The binder covers a patch of strands and loops on a DUF3892 domain-containing protein, where a phenylalanine lies among lysines and an arginine, with an acidic loop alongside.

Target sequence: MANTEREQITAVRKNGDGDLTSFQTSTGRILDYSQALNEIEAGSIAGVNVFKAKDGSKRIRGDADGDPSNNLDQLPLF

Starting sequence of the 76-residue minibinder: SPPSPEDIAMQVRLYRQFLSIAKAAGGDVKKVKRAWKTYRILFIGAGMDVNNIEIIEKLVDDGNIKELIKLLEAYL

Here is the predicted structure of the unmutated complex.
């Protein structure tokens, strides 16, 4: 059977400035920022999106859908 | 192909203009949706990243003006 369920982000790591640096997924994977970008753009992770700022940098955001599990700032730290 | 420096400058100007409209709308979702019809076309013509356009459109369609303003500010 095809696996149609996507992973979710369940925990995050921040640096001293409060910026997100690492992401833990619902299957236990740990992704750095670049790896998370790749996975999100590939469609592997639910509840998150990527936008491009004016300087060309890509930014990971939780979907603004009212689901608190998609609010990356409120997720547990690991 | 990647946008030219002139396209980037136009994208920044369009973001600033649409942000100003979204703030001035004072929560009037219809004003923002009306403006978005025009600005979507202008963004496409300026070569704005398709993912950015889709994220903005979702927020506008949902009437989520508070998050729209945050996104537009984060771009700038």
């Amino acid at each position: 059977m095809a696996n149609t369920e996507r992973e979710q982000i369940t925990a995050v790591r921040k640096n001293g400035d409060g910026d997100l640096t690492s992401f833990q997924t619902s299957t236990g994977r740990i992704l750095d920022y670049s790896q998370a970008l790749n996975e999100i753009e590939a469609g592997s992770i639910a509840g998150v999106n990527v936008f491009k700022a004016k300087d060309g940098s890509k930014r990971i955001r939780g979907d603004a859908d009212g689901d608190p599990s998609n609010n990356l700032d409120q997720l547990p730290l690991f | 192909s990647p946008p030219s420096p002139e396209d980037i400058a136009m994208q920044v100007r369009l973001y600033r203009q649409f942000l100003s409209i979204a703030k001035a709308a004072g929560g009037d979702v219809k004003k923002v949706k009306r403006a978005w019809k025009t600005y979507r076309i202008l963004f496409i013509g300026a070569g704005m990243d398709v993912n950015n356009i889709e994220i903005i459109e979702k927020l506008v369609d949902d009437g989520n003006i508070k998050e729209l303003i945050k996104l537009l500010e984060a771009y700038l």

At the outset, binder residues N52 and I55 in helix 3, and L71 and A74 in helix 4, surround target F51. Binder N52 also hydrogen-bonds to the backbone of target K52, while binder Y75 and L76 make hydrogen bonds to target K54. All structures and outcomes here are computed, so they are plausible predictions that no measurement has checked. Each mutant is compared with the parent, the best design up to that point.

## Mutant 1: positions 55, 71 and 76

With I to Y at position 55, L to E at position 71 and L to F at position 76 in place, the binder is predicted to underperform the parent. In the parent, I55 and L71 rest against target F51, and the terminal L76 bonds to target K54 through its backbone. The mutant has no reliable pose. Extra bulk or charge beside F51 may be responsible, but no substitution can be singled out.

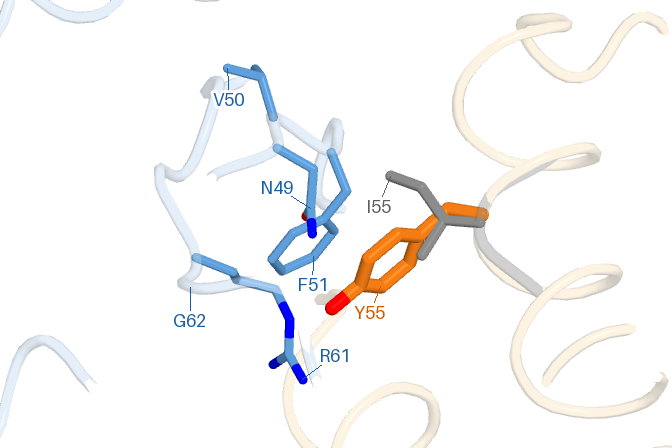
I to Y at position 55, overlaid on the parent's pose, with the old side chain gray, the new one orange and target N49, V50, F51, R61 and G62 blue. In every panel, a dashed line is a polar contact in that particular model; a bond that most other predictions lack is treated as absent in the text.

## Mutant 2: position 62

For D to N at position 62, predicted affinity is similar to the parent's. This helix 3 aspartate has no lasting contact, and the asparagine only grazes target A64. Removing the charge adds little here, so the parent stays.

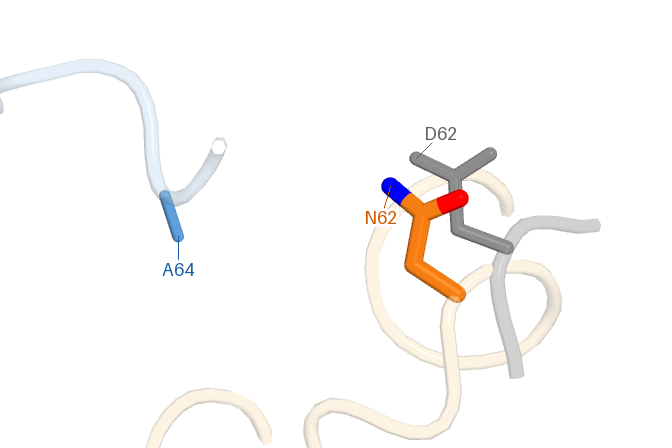
D to N at position 62, with target A64.

## Mutant 3: position 71

Consider L to A at position 71, which leaves modelled binding about the same. The leucine lies against target F51 and R61, whereas alanine just reaches R61. That packing seems dispensable, but trimming it brings no gain, and L71 remains.

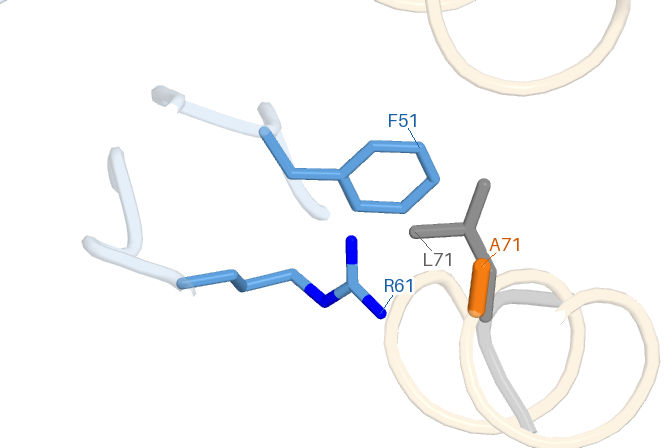
L to A at position 71, with target F51 and R61.

## Mutant 4: positions 49, 52 and 74

With D to Q at position 49, N to D at position 52 and A to D at position 74, the binder is expected to bind less well than the parent. The substitutions remove the loop charge that pairs with target K52 and put acids at two positions touching target F51. Any of these could hurt, and no dependable complex emerges to distinguish them.

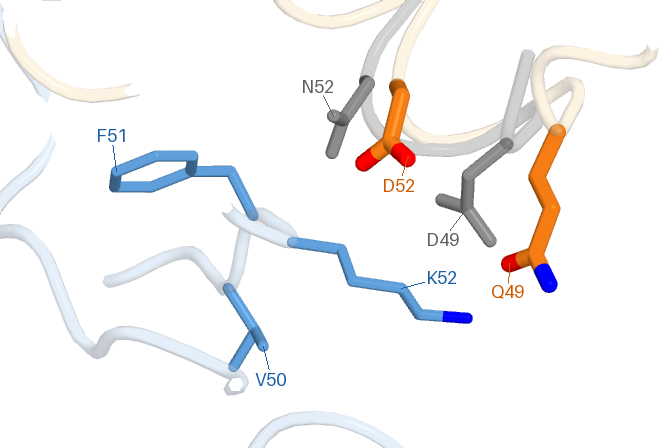
N to D at position 52 and D to Q at position 49, overlaid on the parent's pose, with target V50, F51 and K52.

## Mutant 5: position 52

For N to W at position 52, computed affinity is lower than the parent's. The asparagine fits against target F51 and K52 while bonding to the strand's backbone. Tryptophan yields no trustworthy pose, probably because its large ring cannot reproduce that close polar fit.

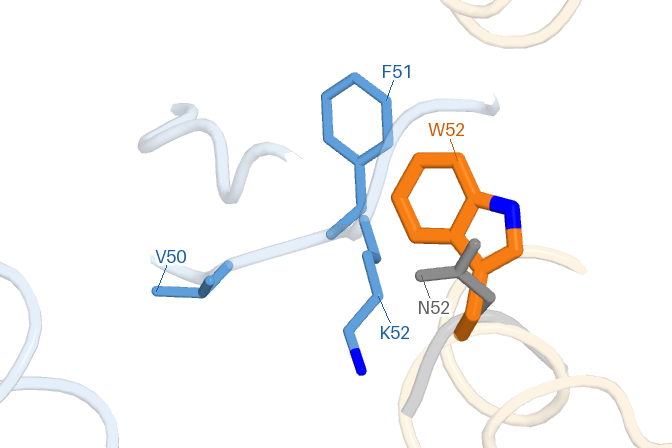
N to W at position 52, overlaid on the parent's pose, with target V50, F51 and K52.

## Mutant 6: position 52

Consider N to D at position 52, which worsens predicted binding and leaves the binder's placement uncertain. Aspartate has nearly the shape of asparagine and might seem a good partner for target K52. However, its side chain cannot donate a hydrogen bond, which suggests that the amide's bond to the backbone matters more than charge attraction.

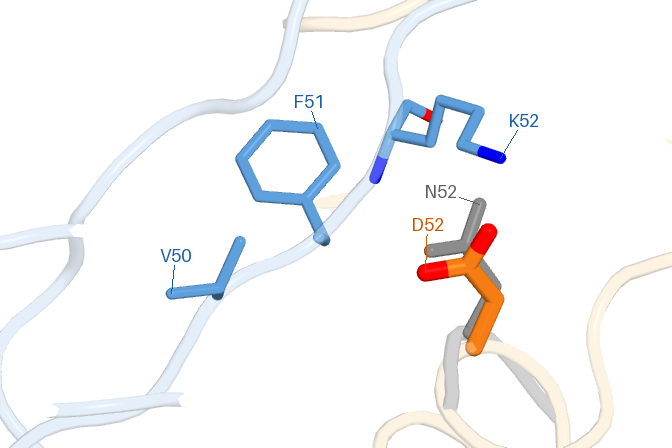
N to D at position 52, overlaid on the parent's pose, with target V50, F51 and K52.

## Mutant 7: position 55

With I to L at position 55, the binder is predicted to fall short of the parent. Isoleucine sits against target N49 and F51, but the leucine mutant finds no clear pose. Both residues are hydrophobic and equal in size, so the site appears sensitive to where the side chain branches.

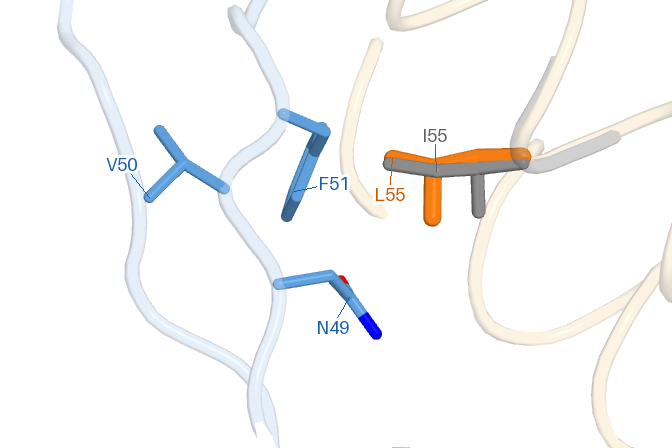
I to L at position 55, overlaid on the parent's pose, with target N49, V50 and F51.

## Mutant 8: position 16

For R to Y at position 16, modelled affinity stays close to the parent's. The helix 1 arginine holds a positive charge near target K54, while tyrosine makes no consistent contact. The repulsion apparently costs little, and R16 stays.

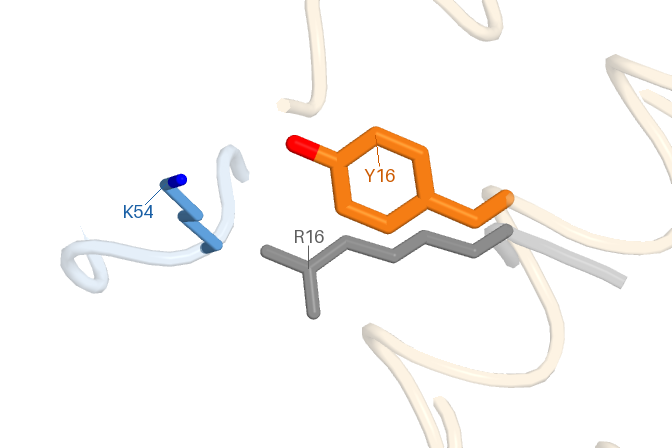
R to Y at position 16, with target K54.

## Mutant 9: position 12

Consider V to L at position 12, which weakens computed binding. The helix 1 valine leans on target K54, and with leucine the binder cannot be placed reliably. The longer side chain may crowd a lysine that the binder's C-terminus also holds.

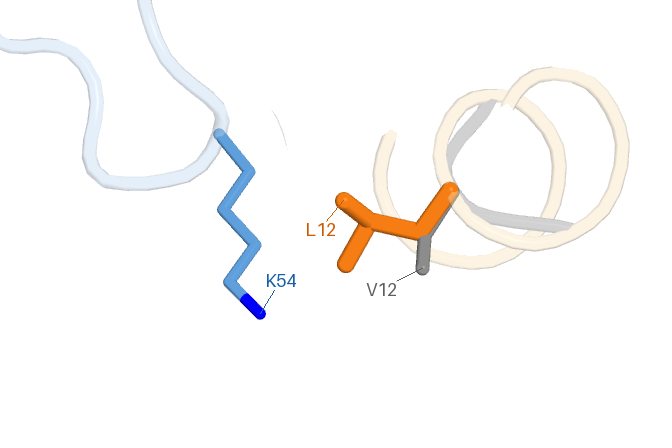
V to L at position 12, overlaid on the parent's pose, with target K54.

## Mutant 10: position 59

With L to A at position 59, the binder is predicted to outbind the parent. The helix 3 leucine only brushes target A64, and alanine has no persistent contact. Elsewhere, however, binder I56 and Y75 now meet target F51, so removing bulk may let the helices settle around that ring. This mutant becomes the parent.

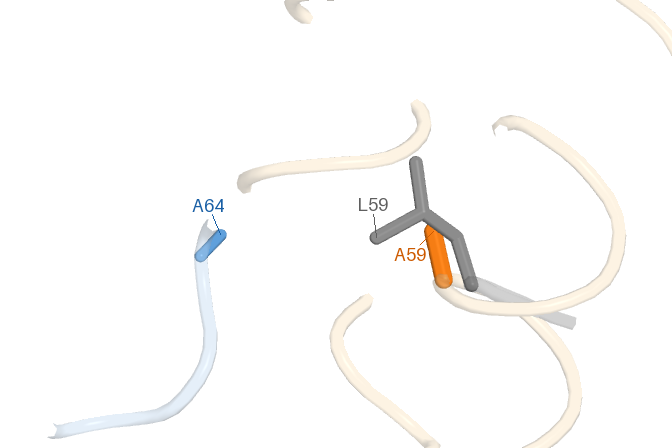
L to A at position 59, with target A64.

## Mutant 11: position 64

For N to Q at position 64, expected affinity is similar to the new parent's. The loop asparagine skims target A64, while the longer glutamine lies along target A64, D65 and G66. Binder Y15 gains contact with target F51, but binder A74 loses it, and binder E67 loses a salt bridge to target R61. Gains and losses may cancel, and the parent is unchanged.

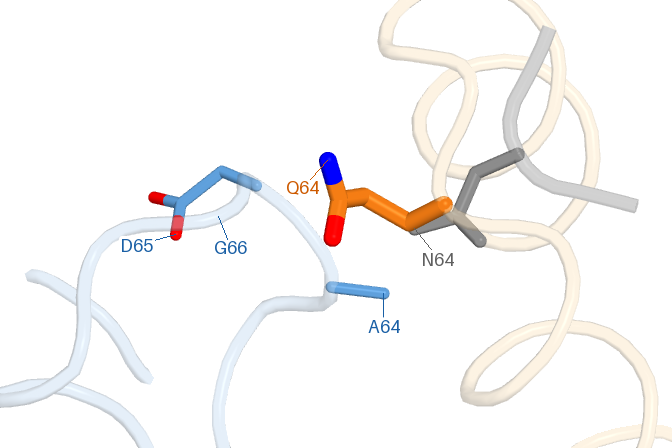
N to Q at position 64, with target A64, D65 and G66.

## Mutant 12: position 55

Consider I to Q at position 55, which lowers predicted affinity. The isoleucine's fit against target N49 and F51 gives way to an uncertain pose. A flexible, polar glutamine presumably lacks both the shape and the hydrophobic surface that suit this spot.

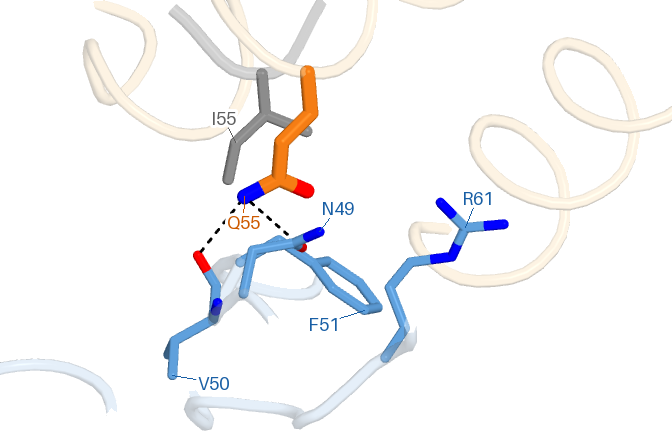
I to Q at position 55, with target N49, V50, F51 and R61.

## Mutant 13: position 75

With Y to D at position 75, the binder is expected to fall far below the parent. The helix 4 tyrosine covers target F51, A53 and K54 and forms a backbone-to-backbone hydrogen bond with K54. Aspartate keeps those backbone atoms yet gives no credible pose, suggesting that the ring's packing is needed, that an acid is unwelcome, or both.

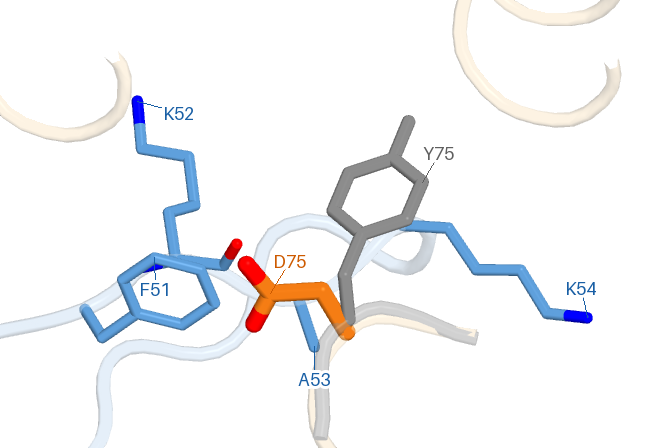
Y to D at position 75, overlaid on the parent's pose, with target F51, K52, A53 and K54.

## Mutant 14: positions 62, 64 and 70

For D to N at position 62, N to Q at position 64 and K to A at position 70 together, computed affinity is far higher than the parent's. Binder positions 62 and 64 previously made little or no contact. Now N62 meets target D65, and Q64 spans target A64, D65 and G66. In helix 4, A70 grazes target R61, where K70 had no stable partner. Binder K58 gains packing and a salt bridge with target D63, and binder Y15 gains contact with target F51 as A74 loses it.

Removing a negative charge may help the binder approach the acidic loop while glutamine extends its reach. Neither substitution helped alone in its earlier parent, so the credit goes to the combination. All three are carried forward.

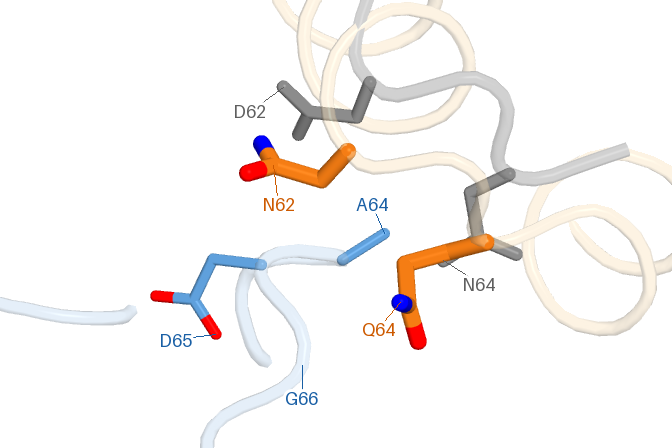
N to Q at position 64 and D to N at position 62, with target A64, D65 and G66.

## Mutant 15: position 70

Consider A to K at position 70, which leaves predicted binding essentially alone. Either residue makes only glancing contact with target R61. This reversal suggests that the preceding gain comes mainly from binder N62 and Q64 together. The parent keeps A70.

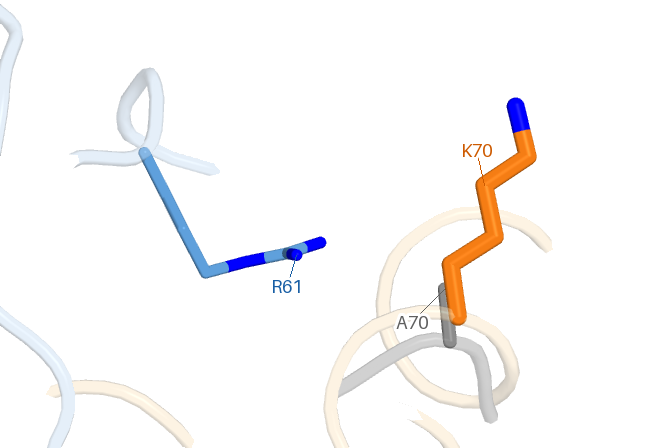
A to K at position 70, with target R61.

## Mutant 16: position 15

With Y to V at position 15, the binder is predicted to bind more tightly than the parent. The helix 1 tyrosine touches target F51, and valine gives up that contact, while binder D49 adds packing to its salt bridge with target K52. These contacts do not fully explain the gain. The mutant becomes the parent.

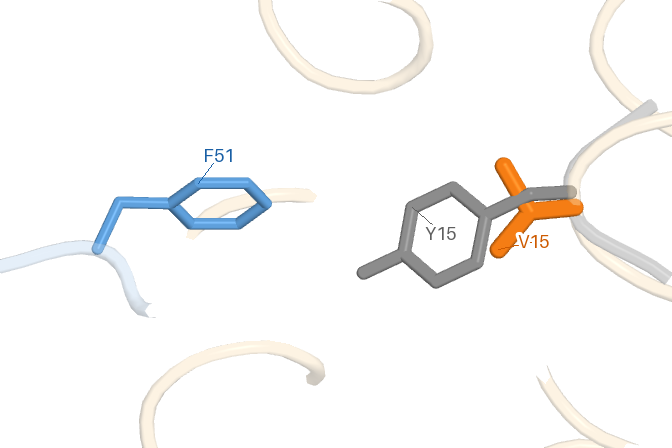
Y to V at position 15, with target F51.

## Mutant 17: position 52

For N to E at position 52, modelled affinity is far lower than the parent's, and no convincing complex forms. Glutamate is longer than asparagine and cannot donate a side-chain hydrogen bond to the backbone of target K52. Together with tryptophan and aspartate, it points to a need for a small, neutral donor beside target F51.

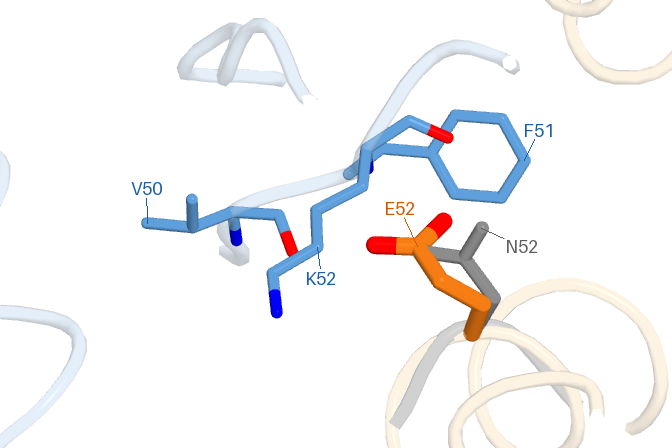
N to E at position 52, overlaid on the parent's pose, with target V50, F51 and K52.

## Mutant 18: positions 12, 55 and 59

Consider V to I at position 12, I to N at position 55 and A to G at position 59, which together greatly weaken predicted binding. Binder I12 still meets target K54, and G59, like the parent's alanine, skims target A64. Binder N55 retains contact with target N49 and F51 and even adds a hydrogen bond to N49, while binder R16 no longer lies close to target K54.

The contacts alone do not account for the drop. A polar residue against F51 or a helix loosened by glycine could contribute, as could extra bulk at position 12.

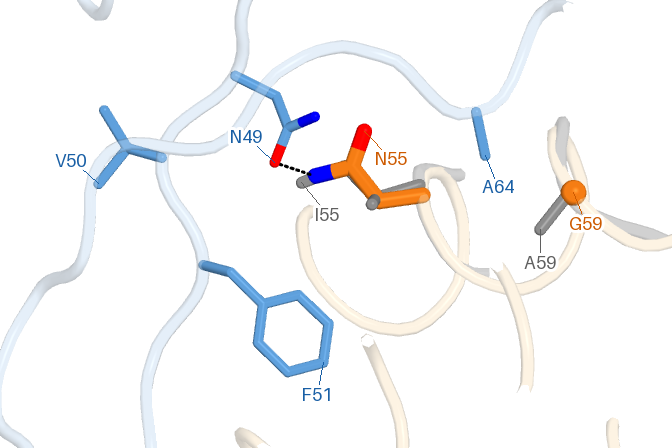
I to N at position 55 and A to G at position 59, with target N49, V50, F51 and A64.

## Mutant 19: positions 49, 56 and 75

With D to Y at position 49, I to M at position 56 and Y to E at position 75, the binder is expected to trail the parent by a wide margin. The substitutions remove the salt-bridge partner of target K52 and alter two residues lining target F51, leaving the pose unresolved. The result echoes the earlier acid at position 75, though all three may contribute.

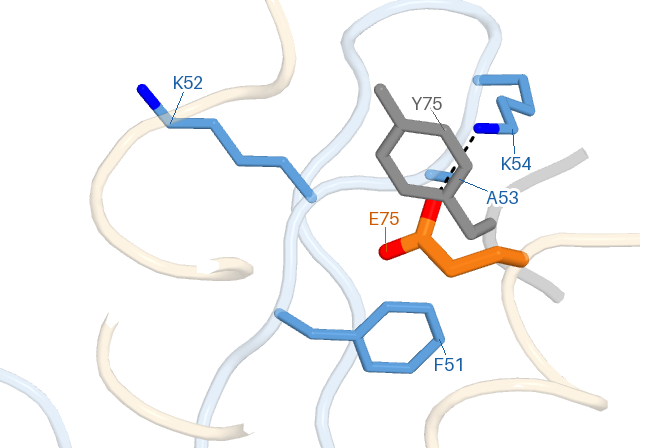
Y to E at position 75, with target F51, K52, A53 and K54.

## What the target wants from a binder

The best design is mutant 16, predicted to bind far better than the start. It carries Y to V at position 15, L to A at position 59, D to N at position 62, N to Q at position 64 and K to A at position 70.

Final sequence: SPPSPEDIAMQVRLVRQFLSIAKAAGGDVKKVKRAWKTYRILFIGAGMDVNNIEIIEKAVDNGQIKELIALLEAYL

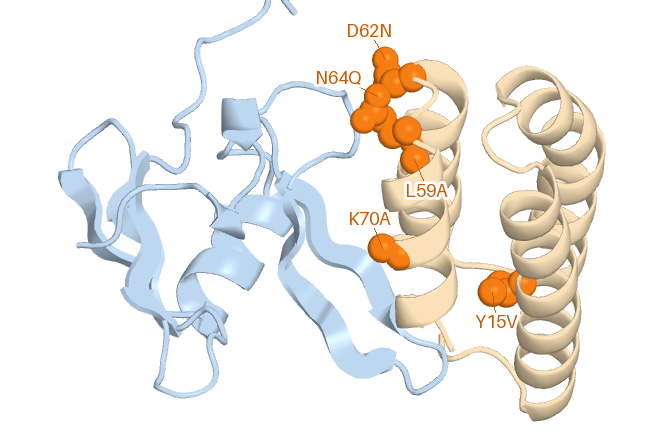
The whole final complex, with the target pale blue, the binder pale orange and side chains that differ from the start as orange spheres.

The predictions favor a close fit around target F51, secured by hydrogen bonds to the neighbouring backbone. On the binder, that means a small neutral amide at position 52, isoleucine's branched hydrophobic shape at 55 and an aromatic tyrosine at 75. Binder I56 and L71 complete the packing, although position 71 tolerates alanine. Compact side chains are preferred nearby: valine at 12 and 15, and alanine at 59.

Around this core, the predictions favor binder N62 and Q64 together against the acidic loop. The best model also pairs binder D49, K58 and E67 with target K52, D63 and R61, respectively, while binder positions 16 and 70 tolerate the alternatives tried. The predictions argue against acids at 52 or 75, tryptophan at 52, polar residues at 55, and even a conservative change to leucine at 12 or 55.